# Reshaping a Nanobody Interface on a RelE/ParE-Family Toxin

Target, a type II toxin-antitoxin system toxin of the RelE/ParE family from Thermoplasmata: MSYRVMLSEEAVAYLRKIDKAMAARIYSWIAKNLEGCTNPRRIGKALKGNHSGEWRYRVGDHRLLARIEDEVITIYNFEIGHRSNVYD

Starting binder, a nanobody: QVQLVESGGGLVRTGGSLRLSCAASGSISDIFSMKWYRQAPGLQREWIATIFFDGSTNYASSVEGRFTGSRENEETVYLYLNNLEPEDTAVYYCEVRLLVGQESYWGQGTQVTVSS

Co-folded model of the target and the binder:
Amino acid sequence: MSYRVMLSEEAVAYLRKIDKAMAARIYSWIAKNLEGCTNPRRIGKALKGNHSGEWRYRVGDHRLLARIEDEVITIYNFEIGHRSNVYD
Amino acid sequence: QVQLVESGGGLVRTGGSLRLSCAASGSISDIFSMKWYRQAPGLQREWIATIFFDGSTNYASSVEGRFTGSRENEETVYLYLNNLEPEDTAVYYCEVRLLVGQESYWGQGTQVTVSS
């Protein structure tokens, strides 16, 4: 029993706009860690305020916003995340 | 619509080498992955290599150490077949998956025949 990854049009548009090397890293991370996996919640974290189906992953400074449902991981959007304690 | 063309197959003797190529064309601006498979007569299609968008690779154990995948650009990958043996005889296929829709596209295949 394994999960299939899908990306929304918004997620694809985001990846087309960022640095090509970073986009390639994100694509490869998804393909290596999520596509065909048996437990998509083994990594990443639940999003606050909606725990039943929404999940978050991170690759570098990019946060991948996902919905996990019916053996499909839908990357519906991205955010730039910053975890530096210097300015936050 | 994506179109794939495999090439580089042929007849070689045991111990020989070939380079296969896979070129994608059409609406290909959002390729997710490119993979190599092979199918020997009467057998199921077997995954043998994945070339990730970042240029890294993964191989089936049956070919690791003998086959090397590489990426020329976003639309073209190669598979170098070394130390070929008769059991490597098969039609070799390239598969492309797109980011949107997650559909798989396949080429017509290229025949590799290894004689003893």

Residues are numbered sequentially along each chain, not by an antibody scheme. Everything reported here, structures and outcomes alike, is computed; no binding has been measured.

The target site combines helix residues (Glu9, Val12, Arg16, Ala24, Tyr27, Ser28, Ile30, Ala31, Lys32) with strand residues (Arg4, Val5, Met6, Leu7, Val72) and loop residues Ser8 and Glu35. It is a greasy surface edged with charge. The binder meets it with all three CDRs. Each step applies its mutations to the template, the best design so far, which is replaced only by a better one.

## Step 1: V100W

V100W, in CDR3, is inferior by the score, so the template stays. The binder's Val100 packs against target Val12, whereas the model finds no reliable placement for Trp100. Tryptophan is much larger than valine, and its bulk may not fit here.

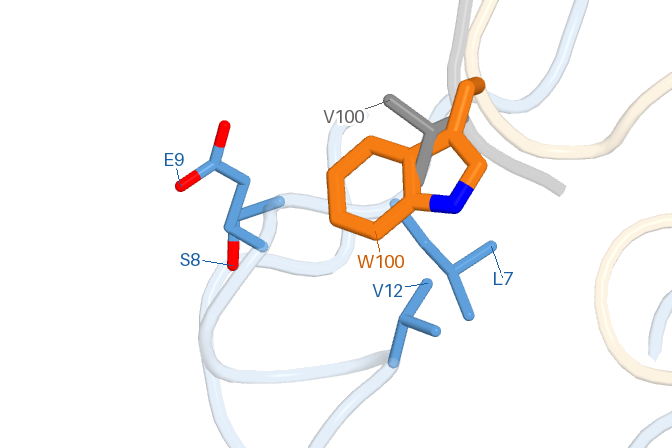
Close-up of V100W near target Leu7, Glu9 and Val12, with the old side chain gray, the new one orange and the target's residues blue. These views use one predicted model apiece and draw its polar contacts as dashes; the description keeps to bonds found in a majority of the models.

## Step 2: F32V and F52I

The pair F32V (CDR1) and F52I (CDR2) is predicted to impair binding, and the template is kept. In it, binder Phe32 lies on target Ile30 and Ala31, and Phe52 on Ala31 and Lys32. Neither replacement is placed with confidence. Both lack an aromatic ring, which probably leaves less surface to cover the helix.

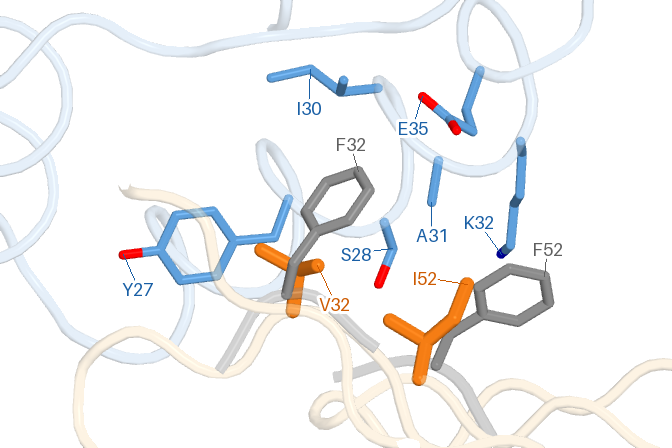
F32V and F52I laid onto the earlier design's pose, near target Ile30, Ala31 and Lys32.

## Step 3: F53Y and Q102Y

Together, F53Y (CDR2) and Q102Y (CDR3) are expected to leave binding about the same, so neither is carried forward. Binder Tyr53 keeps the packing of Phe53 on target Ala24 and Tyr27. Tyr102 adds Arg4 and Val72 to the Met6 contact of Gln102. The contacts do not show why this wider reach brings no gain.

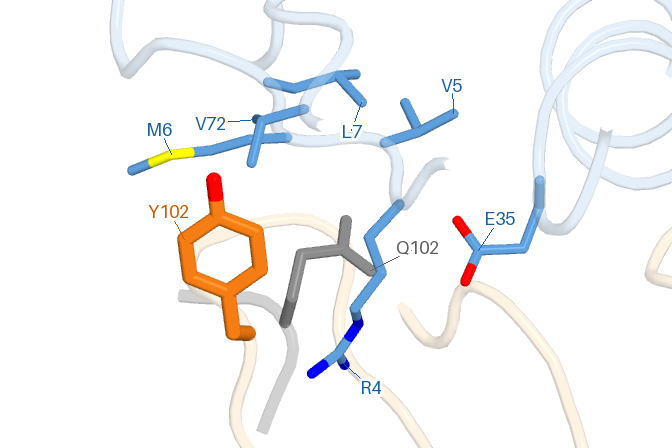
Close-up of Q102Y beside target Arg4, Met6 and Val72.

## Step 4: D30Y and Q102L

D30Y (CDR1) with Q102L (CDR3) is superior by the score, and both mutations enter the template. Binder Asp30 gives up a salt bridge with target Arg16. In exchange, Tyr30 packs on Val12, Leu15, Arg16 and Tyr27, and its side chain hydrogen-bonds to the backbone of Leu15 and Arg16. Leu102 packs on Arg4 and Met6, where a nonpolar side chain plausibly suits methionine better than glutamine did. The two changes came together, so their shares are unknown.

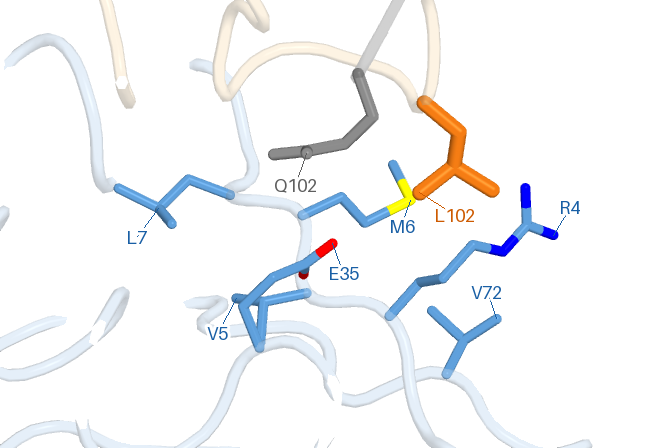
Close-up of Q102L beside target Arg4 and Met6.

## Step 5: D54G, S56T and L99K

The trio D54G and S56T (CDR2) and L99K (CDR3) is expected to hurt binding badly; the template stands. There, binder Asp54 hydrogen-bonds to target Ser28 and forms a salt bridge with Lys32, to which Ser56 also hydrogen-bonds. Leu99 pairs backbone to backbone with Leu7 and packs on Leu7 and Tyr27. None of the new residues settles into a trusted position. One possible factor is the positive charge of Lys99, in the same region as target Arg16.

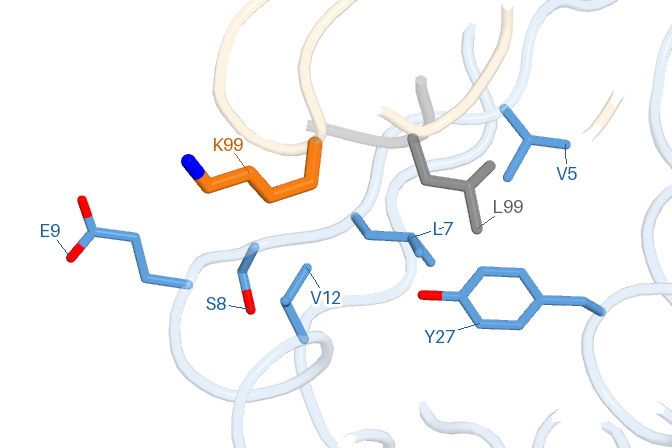
Close-up of L99K near target Leu7, Val12 and Tyr27.

## Step 6: F32W, F53R and L102M

F32W, F53R and L102M, one in each CDR, are together far inferior by the score, and none is kept. The template's Phe32 covers target Ile30, Ala31 and Glu35; Phe53 packs on Ala24 and Tyr27, with its backbone hydrogen-bonded to Ser28; Leu102 packs on Arg4 and Met6. The model cannot place the replacements reliably. Arg53 may be a poor fit, since it brings charge to a spot where phenylalanine lay on alanine and tyrosine.

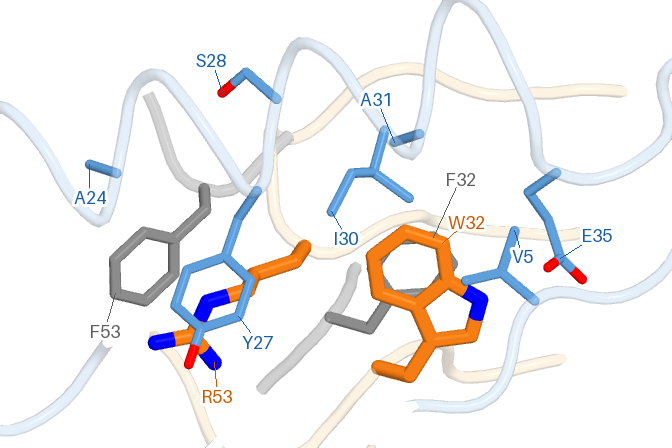
Close-up of F32W and F53R near target Ala24, Tyr27, Ile30 and Ala31.

## Step 7: F53V, D54G and L99E

F53V and D54G (CDR2) with L99E (CDR3) are predicted to improve binding, and all three join the template. The CDR2 contacts shrink: binder Val53 packs only on target Tyr27, while Gly54 merely grazes Ala24 and Tyr27, losing Asp54's links to Ser28 and Lys32. Glu99 keeps the backbone pairing with Leu7, packs on Val12 and Tyr27, hydrogen-bonds to Tyr27 and gains a salt bridge with Arg16. Elsewhere, binder Phe32 reaches Leu7, Phe52 reaches Glu35, and framework Glu74 also pairs with Arg16. The attraction between Glu99 and Arg16 may outweigh the losses, though the step does not isolate it.

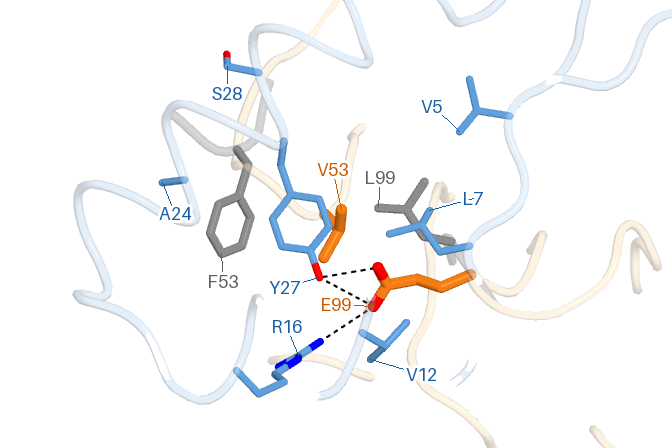
Close-up of L99E and F53V near target Leu7, Val12, Arg16 and Tyr27.

## Step 8: F52W, E95W and L102D

F52W (CDR2) with E95W and L102D (CDR3) is expected to hurt binding severely, leaving the template unchanged. Its Phe52 packs on target Ala31 and Glu35, and its Leu102 on Arg4, Met6 and Val72; Glu95 has no lasting target contact. No dependable pose emerges for the new side chains. Charged Asp102 is probably a poor substitute for leucine against methionine and valine.

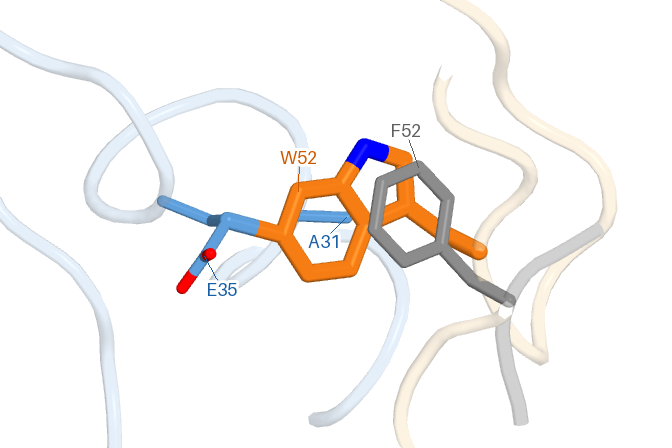
Close-up of F52W near target Ala31 and Glu35.

## Step 9: G54R, S56L and R97S

G54R and S56L (CDR2) with R97S (CDR3) are far inferior by the score and are dropped. In the template, Gly54 lightly meets target Ala24 and Tyr27, and Ser56 hydrogen-bonds to Ser28. Arg97 sits near the like charge of Arg4, but it forms a salt bridge with Glu35 and its side chain hydrogen-bonds to the backbone of Val5. The variants' positions are all uncertain. Uncharged Ser97 cannot replace the salt bridge, a likely part of the loss.

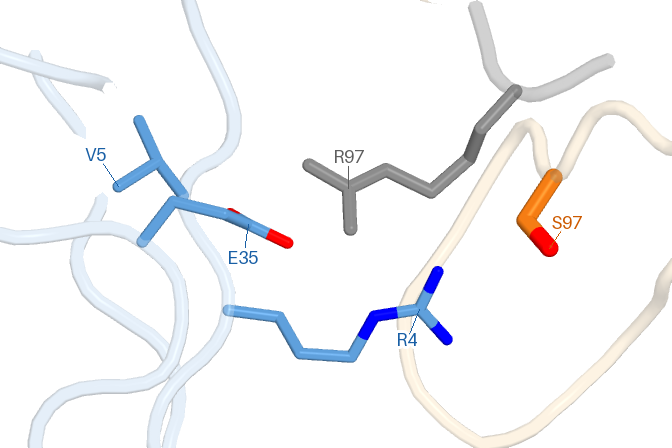
R97S laid onto the earlier design's pose, near target Arg4, Val5 and Glu35.

## Step 10: V100T

V100T, a single CDR3 mutation, is predicted to improve binding and becomes part of the template. Binder Val100 packs on target Glu9, and so does Thr100. Nearby, binder Tyr30 gains a hydrogen bond to Arg16 while Glu74 loses its salt bridge with that residue. Threonine is close to valine in size but polar, which may suit a glutamate neighbor better.

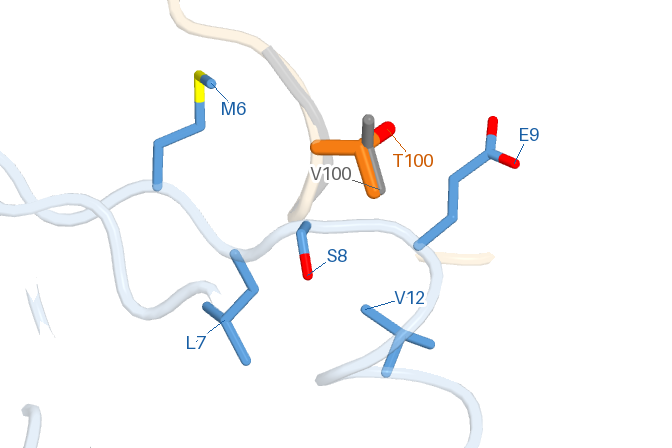
Close-up of V100T near target Glu9.

## Step 11: E99Q, T100I and L102M

The CDR3 trio E99Q, T100I and L102M is predicted to impair binding strongly, so the template holds. In it, Glu99 pairs with the backbone of target Leu7, packs on Val12 and Tyr27 and hydrogen-bonds to Tyr27; Thr100 packs on Glu9, and Leu102 on Arg4, Met6 and Val72. None of the replacements is confidently posed. Gln99 lacks the negative charge of glutamate, perhaps a drawback with target Arg16 in the area.

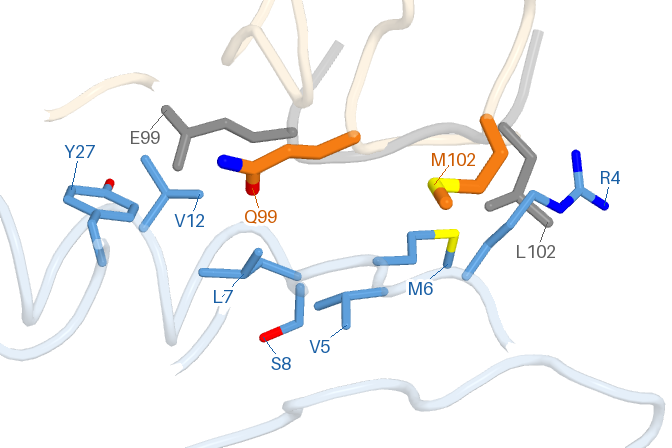
E99Q and L102M laid onto the earlier design's pose, near target Met6, Leu7, Val12 and Tyr27.

## Step 12: F32Y, R97K and L102N

F32Y (CDR1) with R97K and L102N (CDR3) is far inferior by the score, and the template stays. There, Phe32 packs on target Leu7, Ile30 and Glu35, Arg97 holds Glu35 and the backbone of Val5, and Leu102 covers Arg4, Met6 and Val72. The model is unsure where any of the three new residues goes. Polar Asn102 is a likely mismatch for methionine and valine, but the trio cannot be untangled.

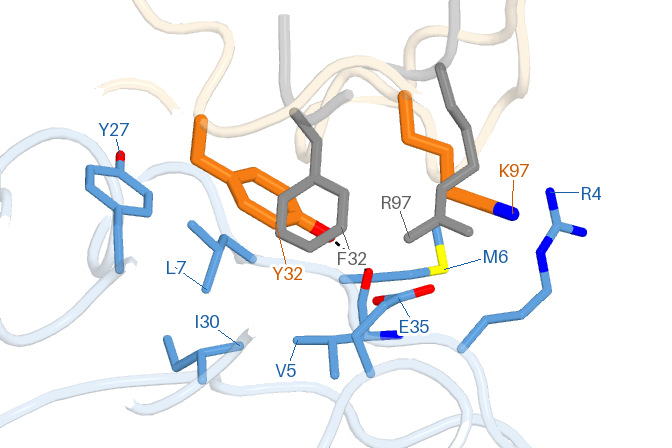
Close-up of F32Y and R97K near target Arg4, Leu7, Ile30 and Glu35.

## Step 13: V53I and G54Q

V53I and G54Q, neighbors in CDR2, are together expected to hurt binding by a wide margin, and neither is retained. Binder Val53 packs on target Tyr27, but Ile53 only skims Arg16 and Tyr27. Gln54 packs on Ala24 and Tyr27, more than Gly54 manages, while binder Tyr30 loses its hydrogen bond to Arg16. Added bulk may disturb the fit, yet these contacts do not fully explain so large a drop.

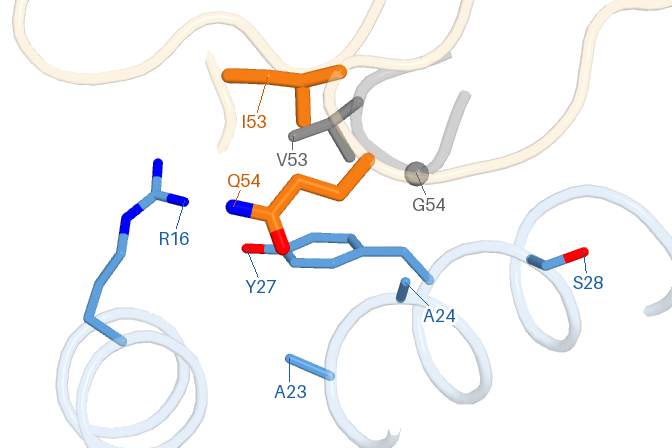
Close-up of G54Q and V53I near target Arg16, Ala24 and Tyr27.

## Step 14: F32L, T100N and L102I

F32L (CDR1) with T100N and L102I (CDR3) is predicted to impair binding greatly; the template remains. It has Phe32 on target Leu7, Ile30 and Glu35, Thr100 on Glu9, and Leu102 on Arg4, Met6 and Val72. All three substitutes lack a trustworthy placement. Leu32 has no aromatic ring, so it probably covers less of the target.

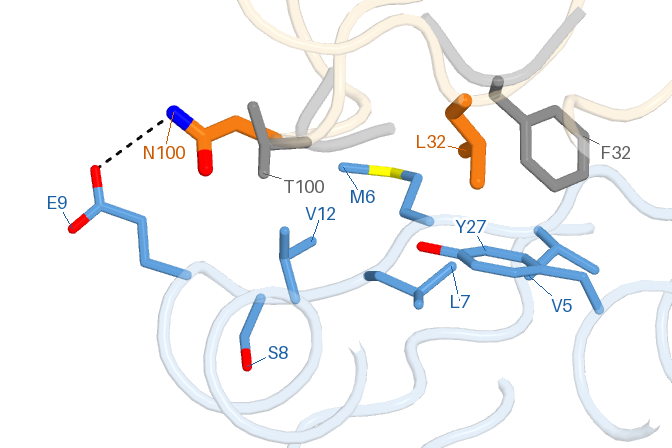
Close-up of F32L and T100N near target Leu7, Glu9 and Val12.

## Step 15: S56T

S56T, alone in CDR2, is superior by the score and is carried forward. Binder Ser56 makes only slight contact with target Ser28 and Ala31, whereas Thr56 hydrogen-bonds to Ser28 and packs on Ala31. Threonine retains serine's hydroxyl and adds a methyl group, which plausibly helps it do both.

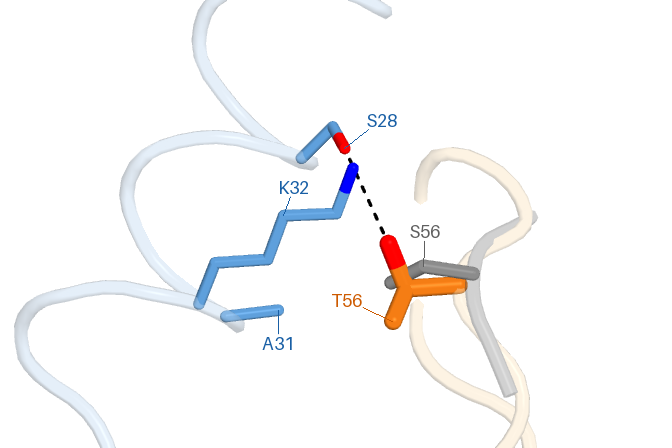
Close-up of S56T near target Ser28 and Ala31.

## Step 16: F52V and G101S

F52V (CDR2) with G101S (CDR3) is expected to hurt binding heavily, and the template is unchanged. Binder Val52 still packs on target Ala31 but loses Phe52's contact with Glu35. Ser101 makes the same faint contact with Met6 as Gly101. The smaller side chain at 52 is a likely contributor, though the pair was not separated.

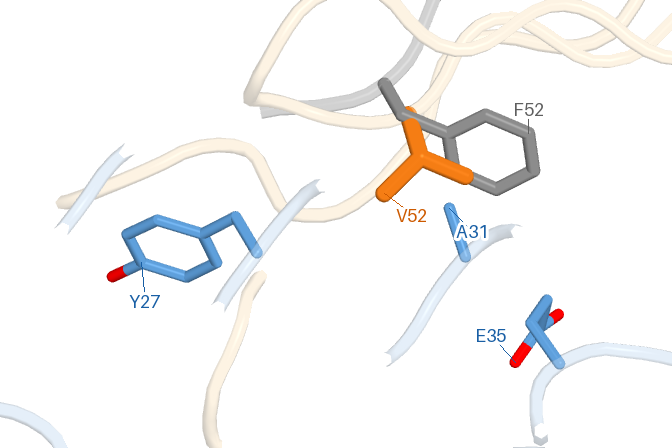
Close-up of F52V near target Ala31 and Glu35.

## Step 17: R97H

R97H, a lone CDR3 mutation, is far inferior by the score and is set aside. Binder Arg97 has its salt bridge with target Glu35 and its side-chain hydrogen bond to the backbone of Val5; His97 has no confident position. Histidine is smaller and usually mostly uncharged at neutral pH, so it probably cannot stand in for arginine.

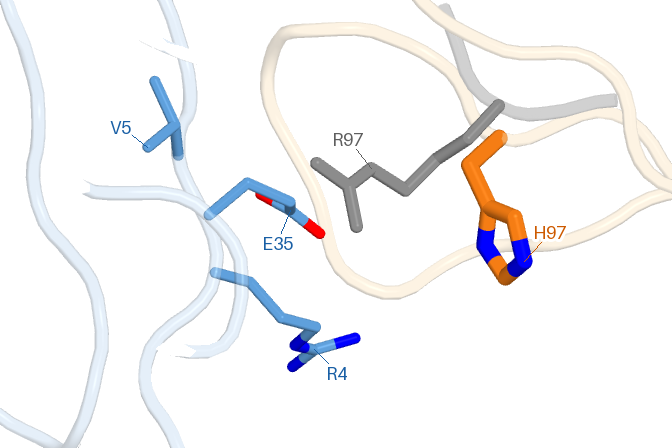
R97H laid onto the earlier design's pose, near target Arg4, Val5 and Glu35.

## Step 18: G101E

G101E, also a single CDR3 mutation, is predicted to make no real difference, so Gly101 stays. Both residues touch target Met6 only faintly. The longer, charged side chain apparently finds no useful partner.

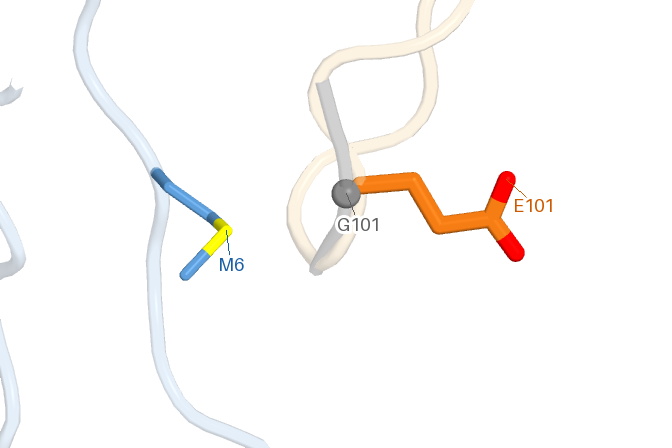
Close-up of G101E near target Met6.

## The final design

The best design is the template set by S56T. It carries D30Y, F53V, D54G, S56T, L99E, V100T and Q102L, and is far superior to the starting binder by the score.

Final binder: QVQLVESGGGLVRTGGSLRLSCAASGSISYIFSMKWYRQAPGLQREWIATIFVGGTTNYASSVEGRFTGSRENEETVYLYLNNLEPEDTAVYYCEVRLETGLESYWGQGTQVTVSS

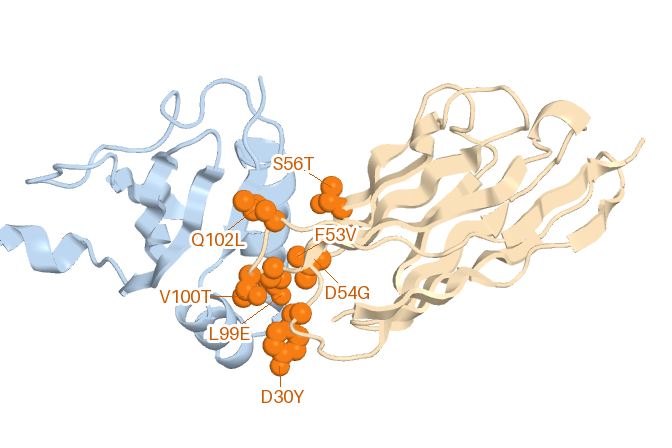
The whole final complex, with the target pale blue, the binder pale orange and the side chains that differ from the start shown as orange spheres.

## What this target wants from a binder

The predictions favor an aromatic core. Phe32 serves target Val5, Leu7, Ile30 and Glu35, and Phe52 serves Ala31 and Glu35. Every replacement tried at either position scored worse, though always alongside other changes. Tyr30, packed on Val12 and Arg16, arrived in a favorable pair.

Charge needs matching. Arg97 answers target Glu35, and its loss to histidine alone is costly. At 99, near Arg16 and Tyr27, glutamate is favored, while lysine and glutamine appeared only in poor combinations.

Small polar contacts have the clearest support: Thr100 beside Glu9 and Thr56 beside Ser28 and Ala31 each helped as single mutations. Tryptophan at 100 is best avoided.

Leucine at 102 suits Arg4, Met6 and Val72. Methionine, isoleucine, asparagine and aspartate there all came in losing groups, so the blame stays uncertain. Val53 and Gly54 belong to a favorable trio, and the larger residues later tried there fared badly, again only in combination. Position 101 offers little: glutamate changed nothing.